A tyrosine on a strand of the target, an anaerobic dehydrogenase from Acinetobacter, lies against the CDR-H3 loop of an antibody Fv, in a site that mixes aromatic strand residues with charged loops. All structures and binding effects here are computed predictions, not measurements.

Target: MKVQYFEGGMYEHMCPGCGYLHYIPVHYPFSNGNQWIFNGNLEKPTFEPIISINEYCNYFIKDGFIEYSVNCRHHLAGCKVELPELKLKNYRA

Starting design: VH: EVQLVQSGAEVKKPGSSVKVSCKASGGIFRSSNISWVRQAPGQGLEWMGVIRVYDDVTNYAQKFQGRVTITADESTSTAYMELSSLRSEDTAVYYCARLQNYYDKEGSWGQGTLVTVSS VL: NFMLTQPHSVSESPGKTVTISCTRSSGSIGRELVQWYQQRPGSAPTTVIYEDKKRPSGVPDRFSGSIDSSSNSASLTISGLKTEDEADYYCQSADGKTLIYVFGGGTKLTVL

Co-folded model of the target and the binder:
């Protein structure tokens, strides 16, 4: 799966540009009011609207692909790539 | 806010190994990239390597390749750095750090662990 | 891989302004975000600038950061110098593709 539910009404995905997990609030707005509409497909996720991470990482996620703004501050600026599969390991609370 | 608390100072003999722990509290440990950075007396900061906790992917500075092992345990929110074949030149303060990302914009540093290597 | 080069030391009088440079050896300085750390003797480093030019809460506005793409460098500027600013300063950047973090060699600031 390319996205996974995380607590607090959020979904996680790997950002290959930033090199760490990003969290997308879907079921509840984040403290800053941000909230996204998710198509419910863990293998080919679509989130609406555009995801803006601190002006330095902005992208669309559509049909399991991530498409970065040219203004991103990382090596995938302006690129469209397939979202990585999430690696499952032993999760313990 | 993320806090990083490291294990206490150690005195080691040449040829031995040391393993320093770094316990995180606050934030989301799973999403952390934890770096290890050392500082020899009177010297600058020297990046040793990093672990991406989510999938245990590591990368080590070439100088330490083959001697350093960085690991993480999500169940205890703890990262570890083990340095083997110790020499007197390895005497330093060892820091763990969560360097800047969106979820810890300012970054976080552990308090440092003095490792002394003497015969 | 790339290097970040800083002057070894700088000094200036109280009330004056100092600028510490951080030059990237390969690849664009503007591609990845730059942080600046202050380190006083016996203490862990603390962040004074993150994301090129942003200040953490509690860092005075006399600390500022900038990027100069023409010289491929970042700069830390401290105006209205105080004796408490005497410390070592490090710049830091990254390469997210290869999961590498790079520190400058550090600059000792003396306030005379």
């Amino acid at each position: 799966m390319k996205v996974q539910y995380f607590e607090g009404g959020m979904y996680e995905h790997m950002c290959p540009g930033c090199g760490y997990l990003h969290y997308i609030p879907v079921h509840y707005p984040f403290s800053n009011g941000n909230q996204w509409i998710f198509n419910g497909n863990l293998e080919k996720p679509t989130f609406e609207p555009i995801i803006s991470i601190n002006e330095y990482c902005n992208y669309f996620i559509k049909d399991g692909f991530i498409e970065y703004s040219v203004n991103c501050r990382h090596h995938l600026a302006g690129c469209k790539v397939e979202l990585p599969e999430l690696k499952l390991k032993n999760y313990r609370a | 806010e993320v806090q990083l608390v490291q294990s206490g100072a150690e005195v080691k003999k040449p040829g031995s190994s040391v393993k320093v722990s770094c316990k995180a509290s606050g934030g989301i440990f799973r999403s952390s990239n934890i770096s290890w950075v050392r500082q020899a007396p009177g010297q600058g900061l020297e990046w040793m390597g990093v672990i991406r906790v989510y999938d245990d992917v590591t990368n080590y500075a070439q100088k330490f390749q083959g001697r350093v092992t960085i690991t993480a345990d999500e169940s205890t929110s703890t990262a570890y750095m083990e340095l083997s074949s110790l020499r007197s030149e390895d005497t330093a303060v060892y820091y763990c750090a969560r360097l800047q990302n969106y979820y810890d914009k300012e970054g976080s540093w552990g308090q440092g662990t003095l490792v002394t290597v003497s015969s | 891989n790339f290097m970040l080069t800083q002057p070894h030391s700088v000094s200036e009088s109280p009330g004056k302004t100092v600028t510490i440079s951080c030059t990237r050896s390969s690849g664009s300085i503007g591609r990845e975000l730059v942080q600046w750390y202050q380190q006083r003797p016996g203490s862990a480093p603390t962040t004074v600038i993150y994301e090129d030019k942003k200040r953490p809460s509690g860092v005075p506005d006399r600390f500022s950061g900038s990027i100069d793409s023409s010289s491929n460098s970042a700069s830390l500027t401290i105006s209205g110098l105080k004796t408490e600013d005497e410390a070592d300063y490090y710049c830091q950047s990254a390469d997210g593709k290869t999961l590498i973090y790079v520190f400058g060699g550090g600059t000792k600031l003396t306030v005379l």

Numbering is sequential along each chain. Binder residues are marked VH or VL; unmarked residues belong to the target. Each round modifies the running best, and only improvements are kept.

## Round 1

Problem: What do VH N101I and VL K97L do together?

Solution: They are predicted to weaken binding. VH Ile101 only grazes Tyr20, where asparagine packed. VL Leu97 still meets His75 but loses its backbone hydrogen bond there, and the backbone bond from VH Tyr102 to Tyr20 also goes.

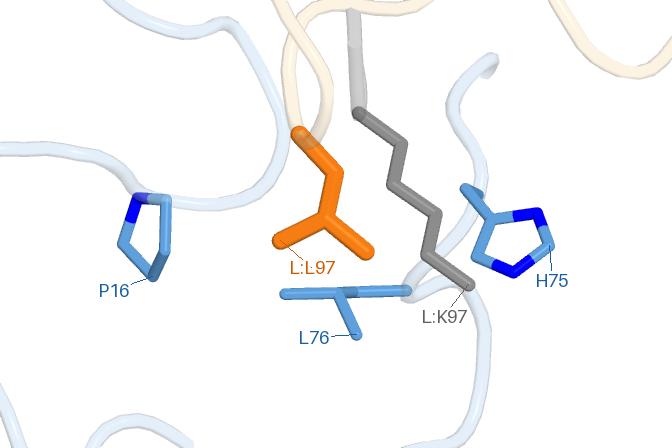
VL K97L near His75, with the old side chain gray, the new orange and target residues blue. In every panel, a dashed line is a polar contact in that particular model; some don't hold up in repeat predictions, and the text doesn't count them.

## Round 2

Problem: How does VH Y54V, in CDR-H2, fare?

Solution: Predicted affinity is much lower. The tyrosine lies against Met14, Leu21, Leu86 and Lys87 and hydrogen-bonds to the Lys87 backbone. Valine reaches only Leu21, and is probably too short to fill this largely hydrophobic patch.

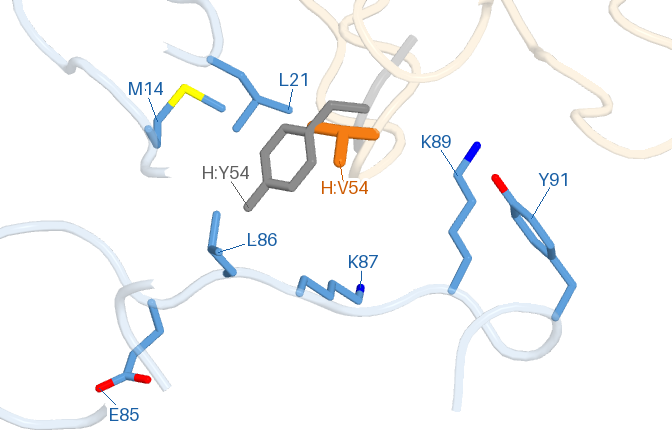
VH Y54V among Met14, Leu21, Leu86 and Lys87.

## Round 3

Problem: What follows from VH S31V, in CDR-H1?

Solution: The predicted effect is negative. Valine keeps serine's contact with Tyr23 and adds Leu21, while VL Glu51 loses its hydrogen bond to Asn54. Extra packing is apparently insufficient at a position that may prefer a polar group.

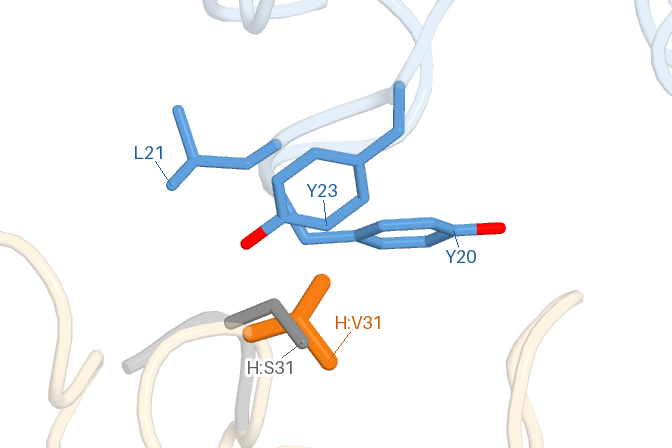
VH S31V beside Tyr20, Leu21 and Tyr23.

## Round 4

Problem: What does VH S31N do at the same position?

Solution: It is predicted to strengthen binding and joins the running best. Where serine simply rested against Tyr23, asparagine contacts Tyr20 and Leu21 and hydrogen-bonds to Tyr23 and the Leu21 backbone. Its amide plausibly suits the strand's exposed polar groups, outweighing losses such as VH Asn33's bond to Gly19.

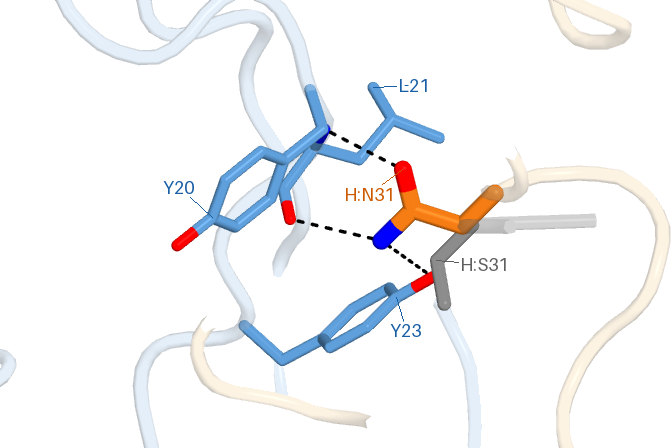
VH S31N beside Tyr20, Leu21 and Tyr23.

## Round 5

Problem: How do VH R52H and VH Y102V affect binding?

Solution: Predicted affinity falls. VH position 52 only brushes Gly19 either way. In CDR-H3, valine gives up tyrosine's contact with Asn54 and hydrogen bond to the Ile53 backbone. Shorter reach may be responsible, though neither substitution is tested alone.

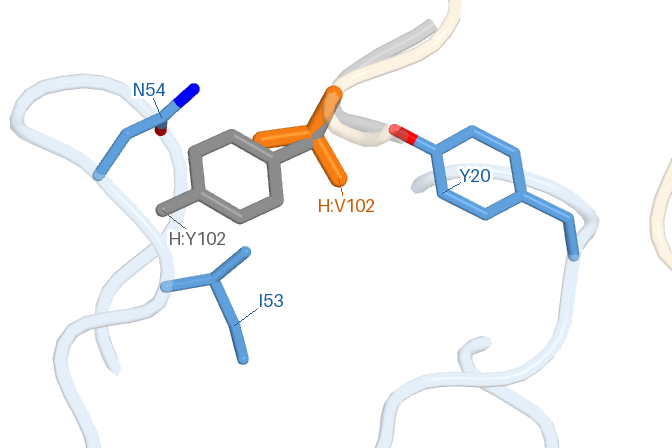
VH Y102V with Tyr20, Ile53 and Asn54.

## Round 6

Problem: What comes of pairing VH Y54E with VH Y102G?

Solution: The predicted effect is strongly negative. The variant cannot be placed reliably, so its contacts are unknown. Removing the rings that covered the Met14 and Ile53 patches probably sacrifices much hydrophobic packing.

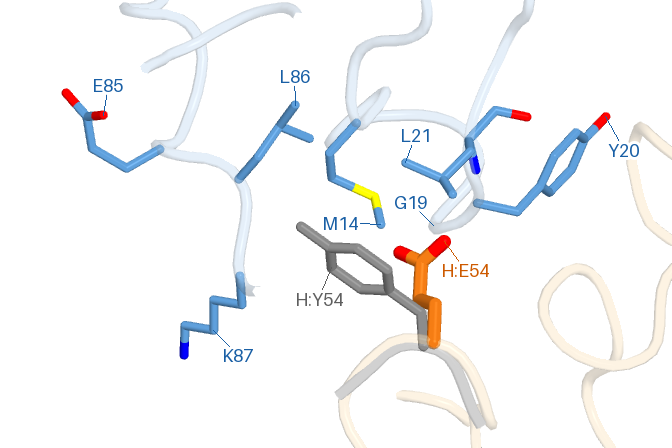
VH Y54E laid onto the earlier design's pose, near Met14, Leu21 and Lys87.

## Round 7

Problem: How does the design respond to VH R52V and VH Y103M?

Solution: Binding is predicted to weaken sharply. VH Tyr103 spans Tyr20, His22 and Tyr23 and hydrogen-bonds to the Tyr23 backbone; methionine retains only packing against Tyr23. VH Arg52 had little contact to lose, making the missing tyrosine the likelier cause.

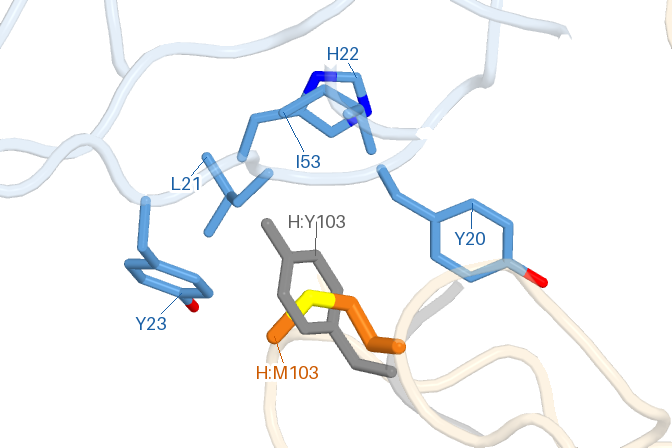
VH Y103M facing Tyr20, His22 and Tyr23.

## Round 8

Problem: What happens with VH N31S and VL I100T?

Solution: Predicted affinity is about unchanged, so VH Asn31 stays. Serine forfeits the amide's hydrogen bonds, but VH Arg30 regains Leu21 and VH Arg52 regains Met14. VL position 100 has no stable contact either way. The contacts do not explain why this reversal fails to undo round 4's gain.

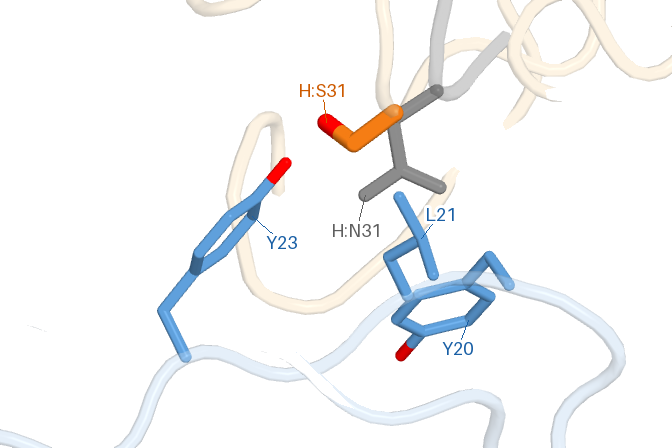
VH N31S beside Tyr20, Leu21 and Tyr23.

## Round 9

Problem: What is the effect of VH Y54W, VH Y102F and VL K54H?

Solution: Together they lower predicted affinity. Both VH rings keep much of their packing but lose the hydrogen bonds to the Lys87 and Ile53 backbones. VL His54 trades a salt bridge with Glu55 for a hydrogen bond to Tyr56. Any of these polar losses could contribute.

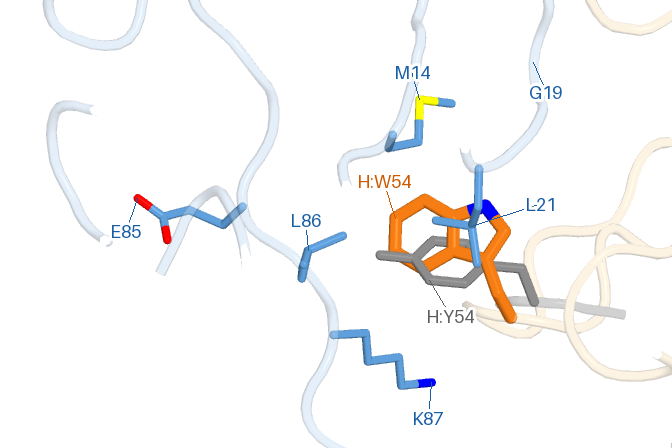
VH Y54W among Met14, Leu21, Leu86 and Lys87.

## Round 10

Problem: How do the neighbouring substitutions VH Y102D and VH Y103I fare?

Solution: They are predicted to weaken binding. Aspartate gains a hydrogen bond to His22 but drops those to Tyr20 and Ile53. Isoleucine merely skims Leu21 and Tyr23, suggesting that a short branched side chain cannot cover the strand as tyrosine does.

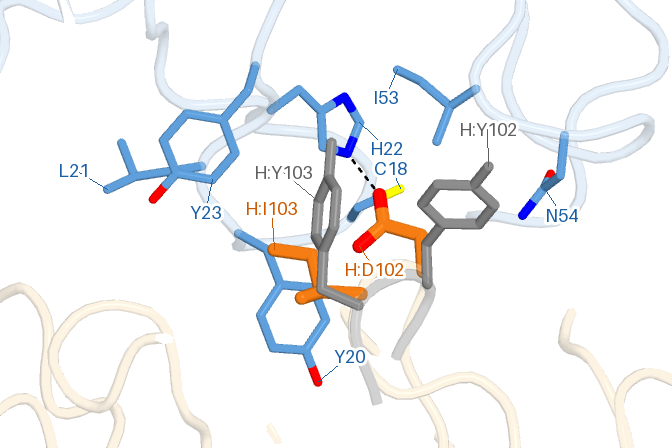
VH Y102D and VH Y103I with Tyr20, His22, Tyr23 and Ile53.

## Round 11

Problem: What results from VH I28K, VH N33H and VH N101D?

Solution: Predicted affinity is higher, and all three carry forward. Where asparagine hardly reached Gly19, VH His33 nestles against Gly19 and Tyr20 and hydrogen-bonds to both. VH Asp101 keeps the Tyr20 contact, while VH Lys28 gives up isoleucine's packing against Phe6 and Tyr23. Histidine's polar ring is a plausible contributor, but its effect is not isolated.

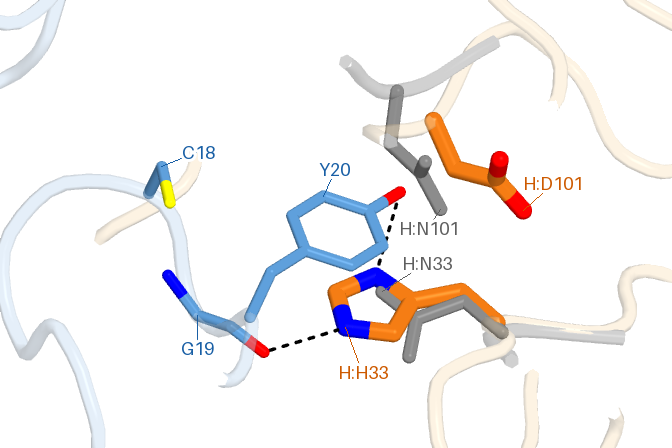
VH N33H and VH N101D near Cys18, Gly19 and Tyr20.

## Round 12

Problem: What do VH R30W, VH Y54R and VL R31K do together?

Solution: Predicted affinity drops steeply. Tryptophan replaces the Glu12 salt bridge with glancing contacts. VH Arg54 still meets Met14 and Leu21 but loses Lys87, whose positive charge may repel it. VL Lys31 preserves the backbone bond to His74, so the VH substitutions look more costly.

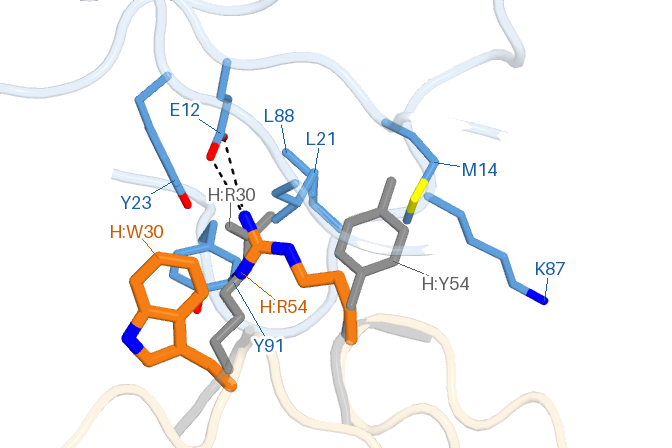
VH Y54R and VH R30W with Glu12, Met14, Leu21 and Lys87.

## Round 13

Problem: How does VH K28F, in CDR-H1, affect binding?

Solution: The predicted effect is roughly neutral, and lysine stays. Phenylalanine settles against Phe6 and Tyr23, whereas lysine only grazed Phe6 and Glu7. Packing here appears to add little.

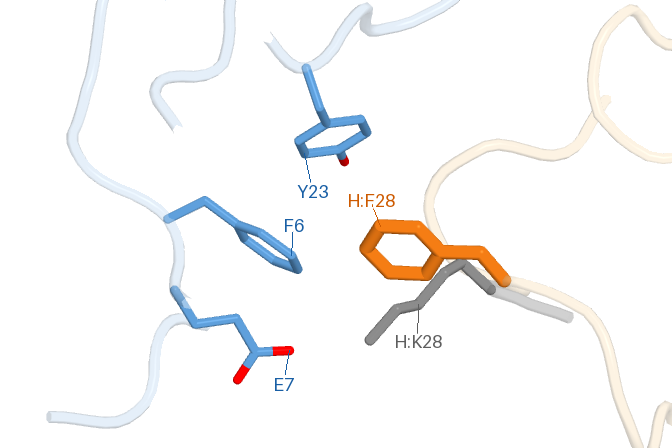
VH K28F near Phe6, Glu7 and Tyr23.

## Round 14

Problem: What follows from VH Y102M?

Solution: Predicted affinity holds about level, leaving the running best as it is. Methionine keeps tyrosine's contacts with Tyr20, His22 and Ile53 and adds Cys18. In this setting, hydrophobic reach seems to matter more than a ring.

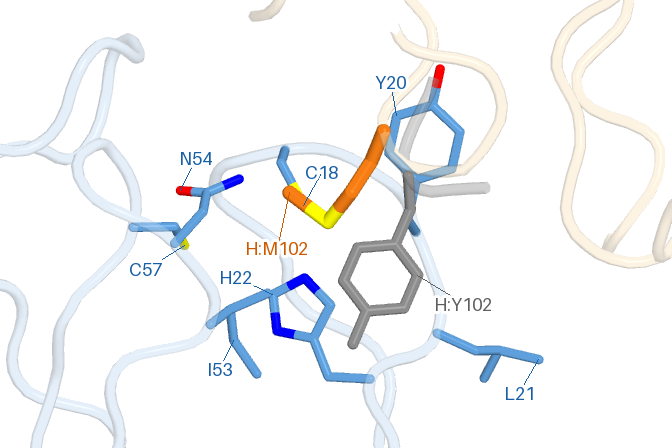
VH Y102M among Cys18, Tyr20, His22 and Ile53.

## Round 15

Problem: How does the design respond to VL R31T, VL K54R and VL Y101N?

Solution: Predicted binding scarcely changes, and none is kept. Threonine maintains the backbone-to-backbone bond with His74, which needs no particular side chain. Arginine preserves the Glu55 salt bridge, and VL Tyr101 had only a marginal contact with Tyr20 to lose.

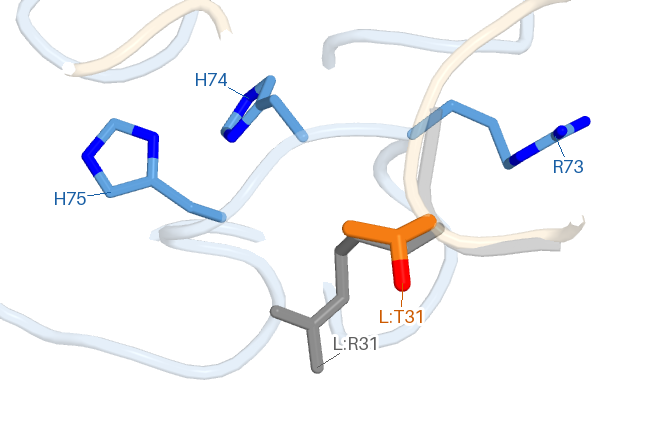
VL R31T beside Arg73, His74 and His75.

## Round 16

Problem: What happens with VL E51A and VL L99F?

Solution: The predicted effect is positive, and both are kept. Alanine contacts Tyr56 as glutamate did, and VL position 99 has no lasting target contact before or after. Elsewhere, VH Tyr102 gains a backbone hydrogen bond to Asn54, VH Tyr103 reaches Ile53, and VL Lys54 hydrogen-bonds to Tyr56. Removing a negative charge near Glu55 may let the loops settle, though the phenylalanine could also act indirectly.

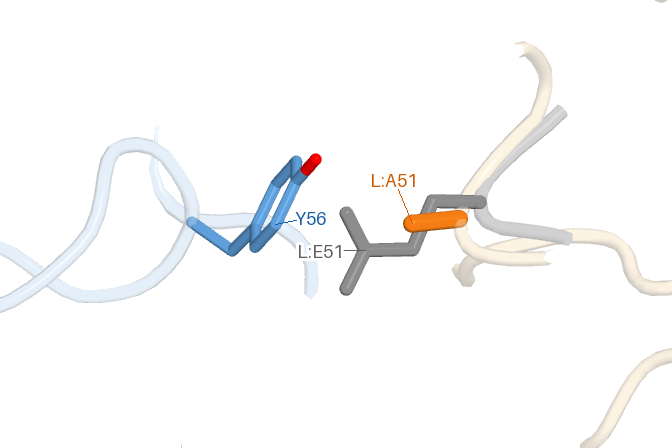
VL E51A beside Tyr56.

## What the target wants

The overall best design comes from round 16. It carries VH I28K, S31N, N33H and N101D with VL E51A and L99F. Its interface is confidently modelled, and its predicted affinity is far higher than at the start.

Final design: VH: EVQLVQSGAEVKKPGSSVKVSCKASGGKFRNSHISWVRQAPGQGLEWMGVIRVYDDVTNYAQKFQGRVTITADESTSTAYMELSSLRSEDTAVYYCARLQDYYDKEGSWGQGTLVTVSS VL: NFMLTQPHSVSESPGKTVTISCTRSSGSIGRELVQWYQQRPGSAPTTVIYADKKRPSGVPDRFSGSIDSSSNSASLTISGLKTEDEADYYCQSADGKTFIYVFGGGTKLTVL

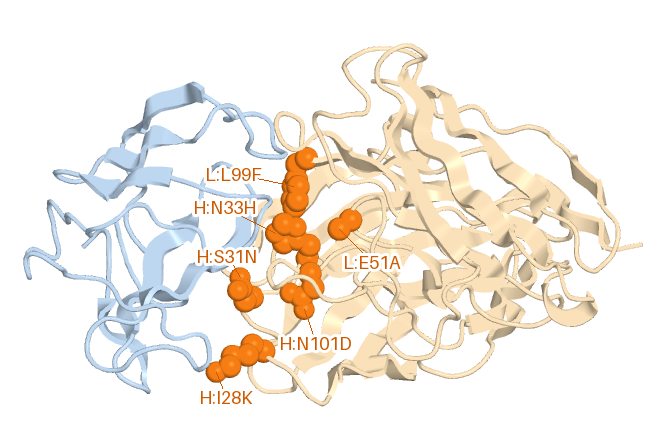
The final complex, with the target pale blue, the binder pale orange and side chains that differ from the start as orange spheres.

The predictions favor tyrosine at VH 54 and probably VH 103, where it combines broad packing with a hydrogen bond to the target backbone. Along the strand from Gly19 to Leu21 they favor hydrogen-bonding side chains, VH Asn31 and VH His33, although the former's benefit is not seen in every comparison and the latter is never tested alone. VH 102 appears to need a long, largely hydrophobic side chain, with tyrosine and methionine about equal.

Around this core, the model pairs opposite charges: VH Arg30 with Glu12, VH Asp56 and VH Glu74 with Lys89, VL Asp52 with Arg73, and VL Lys54 with Glu55. VL Ala51 and VL Phe99 are favored as a pair, while VH 28 and VL 31 tolerate variety. The predictions argue against valine at VH 31, short side chains at VH 102, giving up the Glu12 or Glu55 salt bridges, and above all replacing the tyrosines at VH 54 and VH 103.